Client: The target is a Bacteroidota protein containing the N-terminal domain of the ATP synthase F1 delta/epsilon subunit, and the binder is a nanobody.

Target sequence: MEVHIISPEGDVFQGTADAVFLPGTLGGFEVLDGHAPLVSTLGKGQVLVRRAAGFSDARMREGLAPQGEGTELSLEVSSGVAQTSEGRLTVLID

Starting design, numbered sequentially rather than by an antibody scheme: EVQLVESGGGLVQPGGSLRLSCAASGVTLDPVIMGWFRQAPGKGREFVATHSKVDGEDRTNYADSVKGRFTISRDNAGNSVYLQMNSLRAEDTAVYYCLFIFDDPDDPRLQLVYWGQGTQVTVSS

Folding the sequences together gives this model.
Amino acid sequence: MEVHIISPEGDVFQGTADAVFLPGTLGGFEVLDGHAPLVSTLGKGQVLVRRAAGFSDARMREGLAPQGEGTELSLEVSSGVAQTSEGRLTVLID
Amino acid sequence: EVQLVESGGGLVQPGGSLRLSCAASGVTLDPVIMGWFRQAPGKGREFVATHSKVDGEDRTNYADSVKGRFTISRDNAGNSVYLQMNSLRAEDTAVYYCLFIFDDPDDPRLQLVYWGQGTQVTVSS
């Protein structure tokens, strides 16, 4: 699925992912490809982006480094919103 | 070129109301997400509200701290977003930033993101 993570300081991540874990205000949840349309607020926690093929073709903000042999990317957030539509996940973070 | 023009901020007493406006010009696209973030003095930025299209349906979402007091809306004909703020409290004092997100017409995998310069809201007796 296509993923776009955005902050007021600019784009954070643009690329494909197998799964994204989000720290929802009502509890953590995971978005997979084909997930039903949703809008959810985010609380304090981590956004975890996973792609088994790695992130060599993604665009990332300077200073982000994948972990887990290049298959995982973690971001600290304290507030935001996540939205899925038409196979795309858009995440607005602080 | 796309430009966002914010207005409606100011000084208001606790319990009062303000309406913020943000208009995008220089664009003929329909936005897929419009919203507001805010930053209080000495604090980080925080999400306030969004108005978006999810598979052709309009959806709104609010931070818990503003639910029932703030209402986000848009005009039907233009690229303007509004934030009606009622029952204002001292903790609502912040710079409020609008944002617009459009799908890139040249590459459907990409989105175009624009932020406003911010408008000050001060709630003080």

How does it sit?

Consultant: All structures and changes in binding here are computed, with no measurement to confirm them. The binder's framework residues F37, F47 and W115 rest on the target around P8, V81 and L92. CDR2 meets target P37, V39 and Q83, while CDR3 reaches H4, Q14, R88, T90 and L92.

Client: What about R to H at position 109 and Q to N at 111, in CDR3? R109 has a backbone hydrogen bond to target Q14; Q111 bonds to H4 and T90 and rests against R88.

Consultant: That design is far inferior by the score. H109 only grazes the target, and N111 keeps just the T90 bond. The shorter side chains probably lack reach.

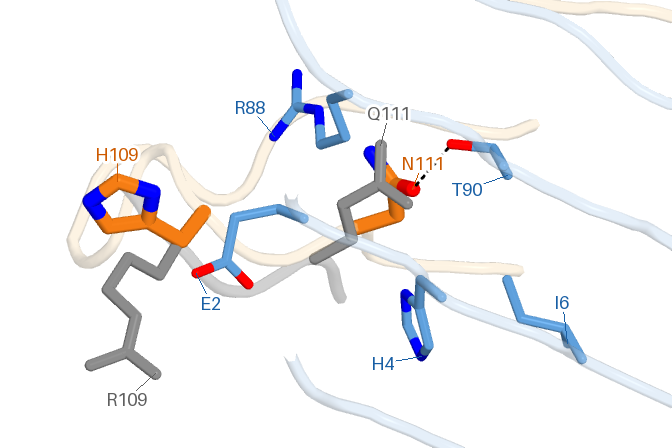
Substitutions Q111N and R109H near target H4, R88 and T90, with old side chains gray, new ones orange and target residues blue. Dashes in these pictures mark polar contacts in a single prediction; the text follows the consensus of the predictions, so the two can differ.

Client: And D to E at position 55 in CDR2, with L to E at 99 in CDR3? The originals lie against target P37 and L92, respectively.

Consultant: By the score, it is far inferior to the incumbent, the best design so far. No reliable binding arrangement is predicted. Placing a charge against hydrophobic L92 is a plausible cause.

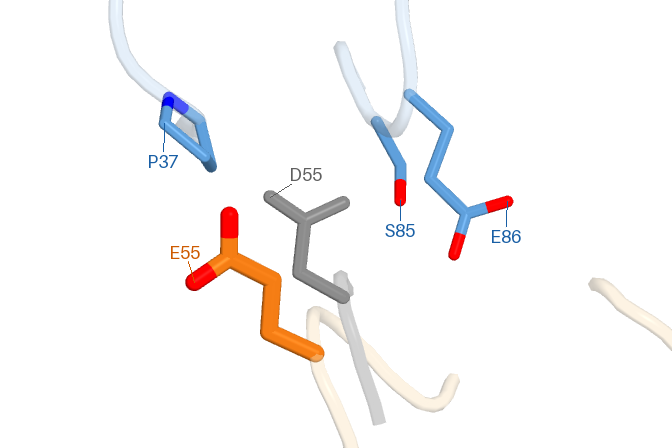
D55E beside target P37, S85 and E86.

Client: Suppose D to E at position 55, by target P37, comes with D to I at 103, where the CDR3 aspartate forms a salt bridge with target R88.

Consultant: The score rates it inferior. E55 still meets P37, but I103 hardly reaches R88. Losing the charge pair may cost more than binder R109's new backbone bond to R88 returns.

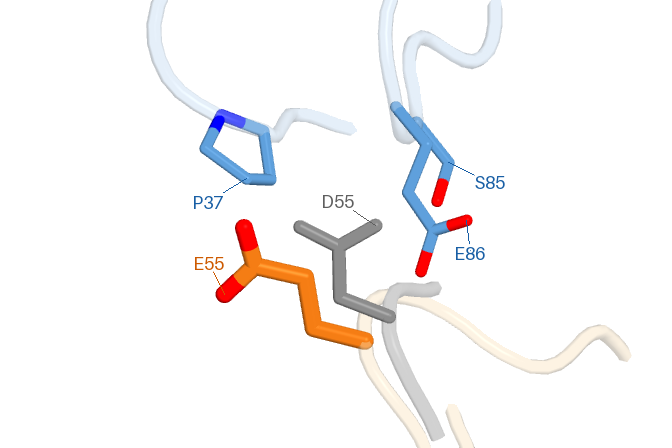
D55E with target P37, S85 and E86.

Client: What of T to L at position 50 in CDR2 and L to M at 99? T50 skims target V81 and L92, and L99 sits on L92.

Consultant: This pair is far inferior by the score. L50 presses on V81 and M99 keeps L92, but binder F37 loses target I93 and binder F47 loses target S79. Extra bulk may displace the framework.

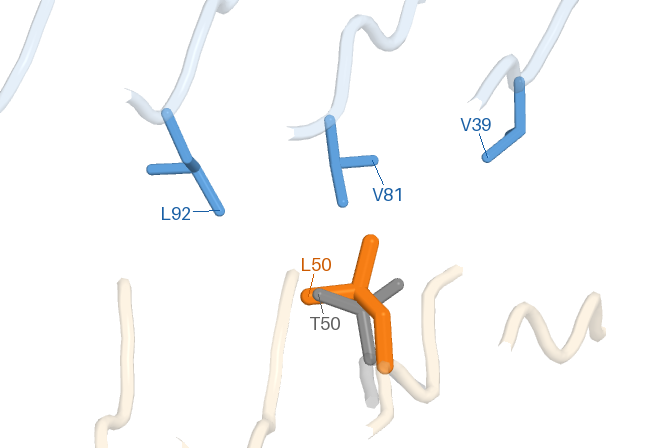
T50L among target V39, V81 and L92.

Client: How about S to Y at position 52 in CDR2 and L to W at 110 in CDR3? S52 hydrogen-bonds to target Q83, and L110 leans on Q14.

Consultant: The score puts it far below the incumbent. Y52 covers target V39 and Q83, and W110 covers target Q14 and R59. New hydrogen bonds form elsewhere, but the framework again loses I93 and S79, perhaps levered away by the large rings.

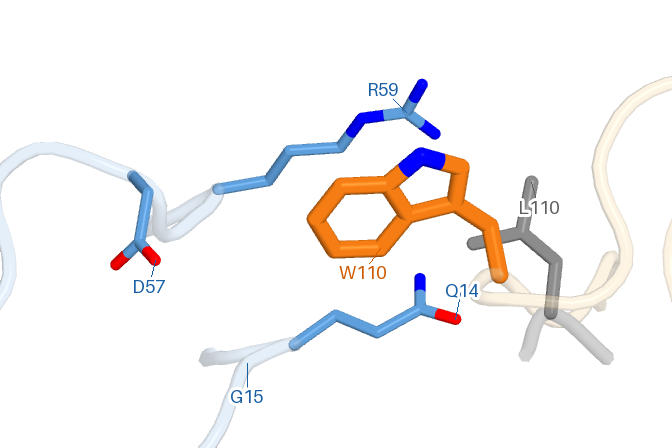
L110W near target Q14 and R59.

Client: Take D to E at position 55 with L to I at 110, where the originals touch target P37 and Q14.

Consultant: It is about level by the score. E55 keeps P37, while I110 just brushes Q14, so that packing seems dispensable. E55 looks tolerated, which points toward its partner substitutions in the earlier losses.

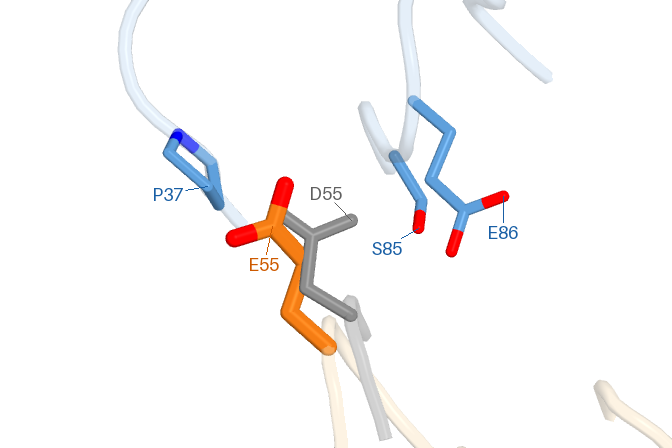
D55E next to target P37, S85 and E86.

Client: And D to N at position 55, on target P37, plus R to K at 109, whose backbone bonds to Q14?

Consultant: The score scarcely moves. N55 stays on P37, and K109 keeps the Q14 bond and lies against target E2. Lysine preserves a long, positive side chain, which probably suits that acidic neighbor.

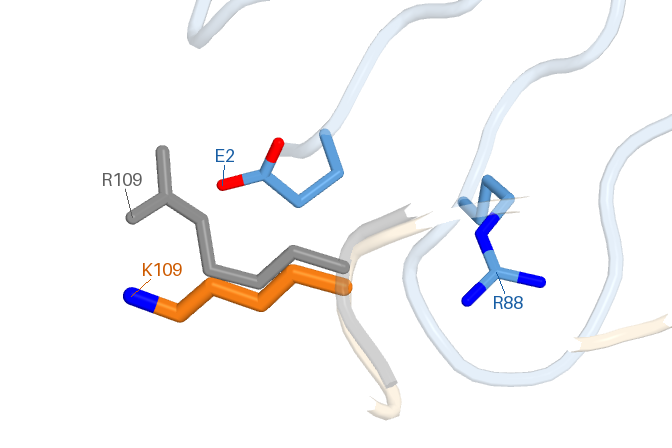
R109K with target E2 and R88.

Client: What happens in CDR2 with S to F at position 52 and R to S at 59? S52 bonds to target Q83, and binder R59 lies across target V39.

Consultant: The result is far inferior by the score. F52 contacts V39 and Q83 but cannot make serine's hydrogen bond, and S59 has no lasting contact. Binder V54 also leaves Q83. Crowding at 52 or lost reach at 59 could be responsible.

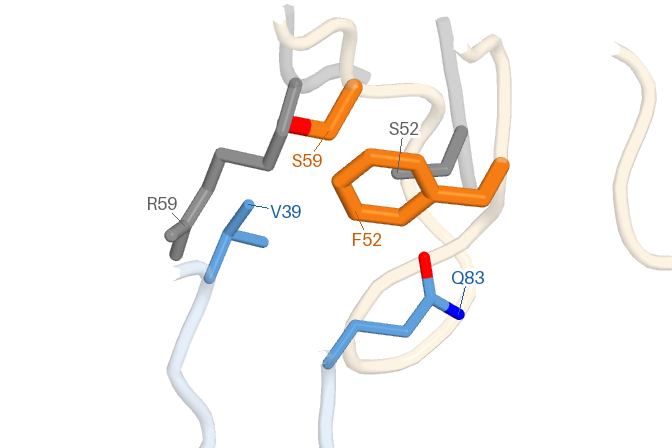
S52F and R59S beside target V39 and Q83.

Client: Consider I to H at position 33 in CDR1 and Q to S at 111. I33 rests on target Q83 and T90, and Q111 engages H4, T90 and R88.

Consultant: By the score, that is far inferior, and the model finds no dependable placement. Histidine may disrupt the packing, and serine is probably too short to span H4 and T90.

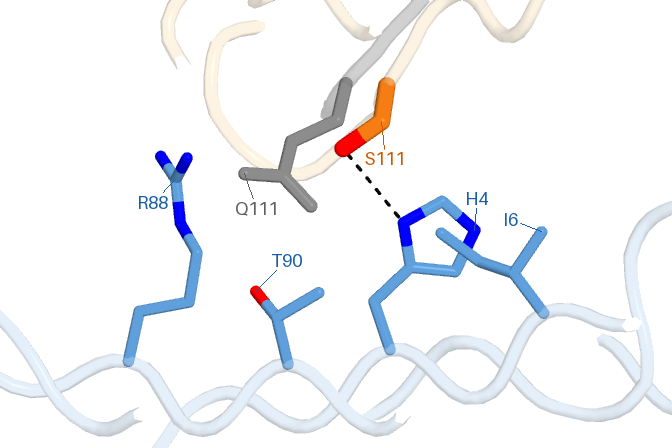
Q111S among target H4, R88 and T90.

Client: What about L to G at position 110, against target Q14, and Q to L at 111, bonded to H4 and T90?

Consultant: It comes out inferior by the score. G110 makes no stable contact, and binder F37 slips off target L92 and I93. L111 touches H4 and T90 without hydrogen bonds, suggesting that filling the space is insufficient.

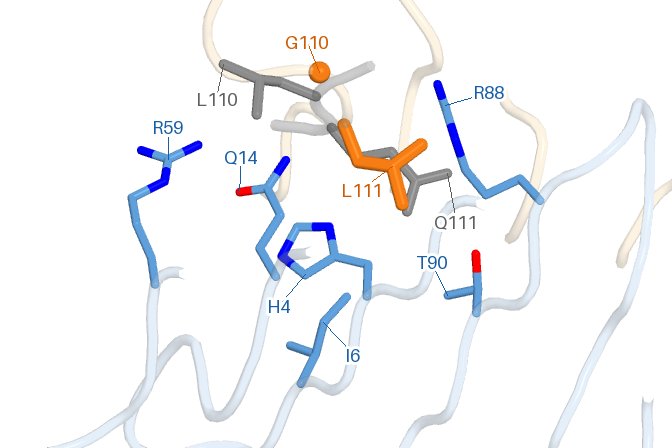
Q111L and L110G near target H4, Q14 and T90.

Client: And D to G at position 55 with R to K at 109, replacing residues that contact target P37 and Q14?

Consultant: The score is essentially unchanged. K109 again meets E2 and Q14, while G55 lets go of P37. Since the earlier K109 design with N55 is also level, that side chain apparently contributes little.

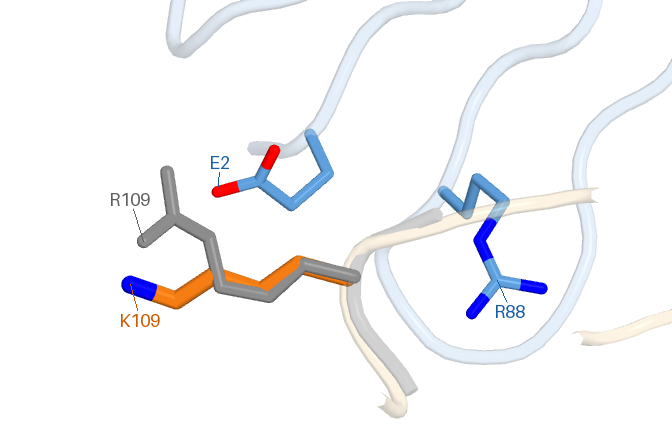
R109K beside target E2 and R88.

Client: How does S to G at position 52 fare with L to Y at 99? S52 bonds to target Q83, and L99 sits on L92.

Consultant: This design is superior by the score and becomes the incumbent, carrying both substitutions. G52 only grazes Q83. Y99 rests on L92, now joined by binder I101 and W115, and binder N61 trades packing on target V39 for a bond to its backbone. The ring plausibly completes a hydrophobic cluster, though neither substitution is isolated.

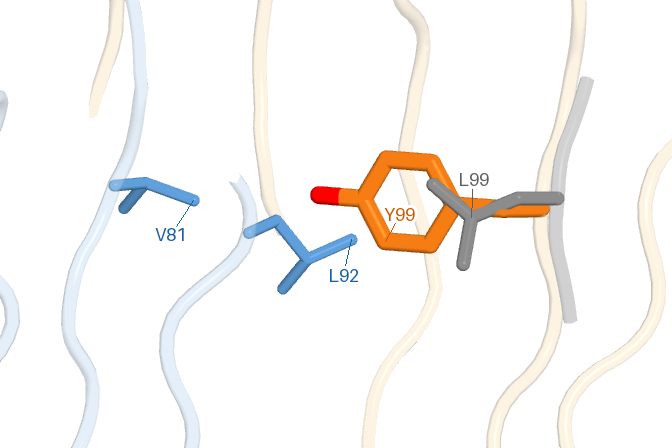
L99Y with target V81 and L92.

Client: From there, what about R to N at position 59 and Q to N at 111? Binder R59 covers target V39, and Q111 bonds to H4 and T90.

Consultant: Far inferior by the score, with no trustworthy complex predicted. Both side chains get shorter, so lost reach is a possible explanation.

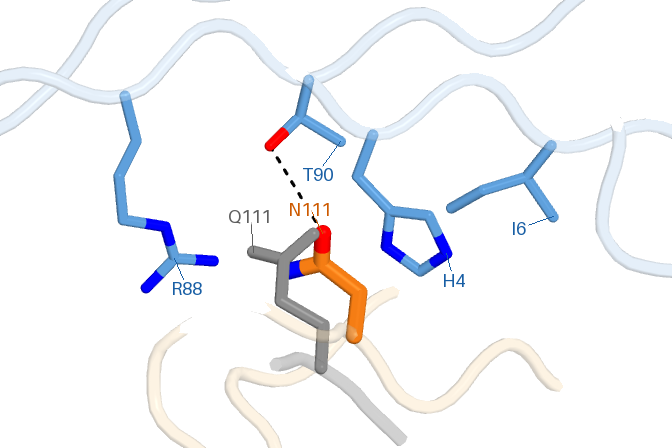
Q111N near target H4, R88 and T90.

Client: And G back to S at position 52, with L to E at 110? G52 skims target Q83, and L110 leans on Q14.

Consultant: The score finds it superior, so both carry into the new incumbent. S52 regains its Q83 bond, and E110 forms a salt bridge with target R59. These polar pairings may outweigh the loss of binder D103's bridge to R88 and of binder K53 and V54's contacts with Q83.

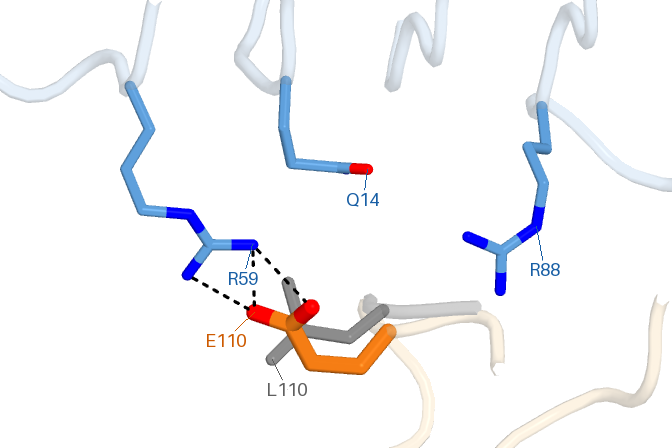
L110E among target Q14, R59 and R88.

Client: What of S to T at position 52 and R to K at 109? S52 bonds to target Q83. R109 now has a salt bridge to E2, a hydrogen bond to T16 and backbone bonds to Q14 and R88.

Consultant: Neither superior nor inferior by the score. T52 rests on V39 and Q83 without the hydrogen bond, and K109 retains only E2 packing and the Q14 bond. Binder D103 recovers its R88 bridge and binder D55 no longer crowds acidic target E86, which may compensate.

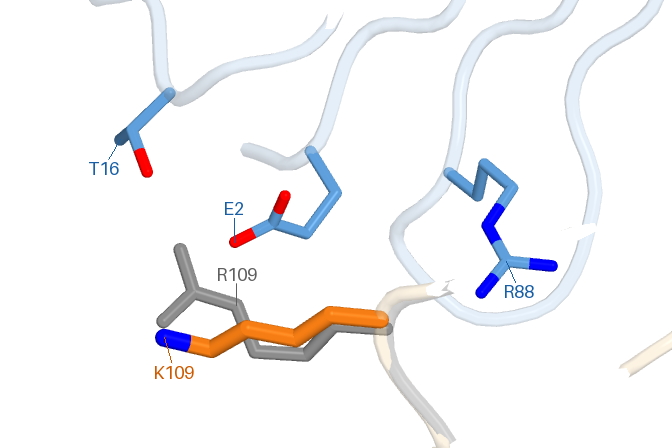
R109K with target E2, T16 and R88.

Client: How about Y to D at position 99 and P to W at 108 in CDR3? Y99 sits on target L92, and P108's backbone bonds to R88.

Consultant: By the score, it is far inferior. W108 keeps the backbone bond, but D99 hardly contacts L92, and binder N61 loses its V39 bond. As with E99, a charge probably suits this hydrophobic spot poorly.

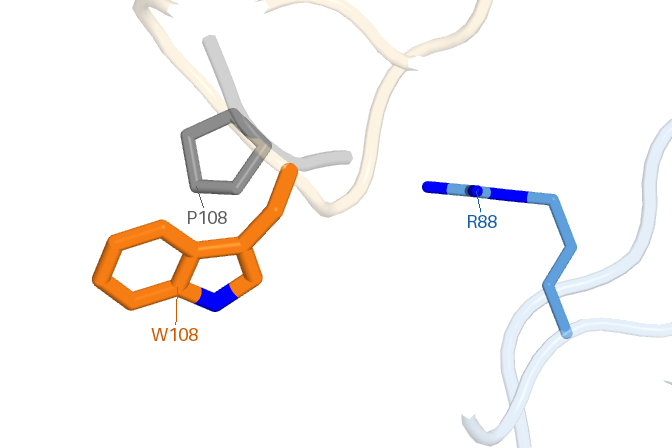
P108W beside target R88.

Client: Which design is best overall?

Consultant: The one differing from the start by L to Y at position 99 and L to E at 110. It is far superior to the start by the score, with a confidently predicted interface.

Final sequence: EVQLVESGGGLVQPGGSLRLSCAASGVTLDPVIMGWFRQAPGKGREFVATHSKVDGEDRTNYADSVKGRFTISRDNAGNSVYLQMNSLRAEDTAVYYCYFIFDDPDDPREQLVYWGQGTQVTVSS

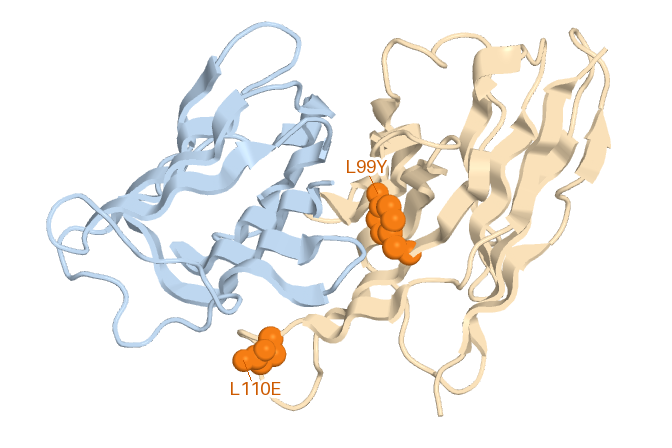
The final complex, with the target pale blue, the binder pale orange and side chains that differ from the start as orange spheres.

Client: So what does this target want from a binder?

Consultant: The predictions favor hydrophobic cover for target L92 from binder Y99, I101, F37 and W115, with F47 against G80 and V81. Around that, they favor glutamine at binder position 111 for H4 and T90, glutamate at 110 for target R59, and a long, positive side chain at 109 near E2. They also favor a small residue at 52 beside Q83, and keeping binder I33 and R59. Position 55 is permissive.

They disfavor acids at 99, aromatic rings at 52, added bulk at 50 and shortening at 59 or 111. Every design changes a pair of residues, so these preferences for individual positions remain inferences.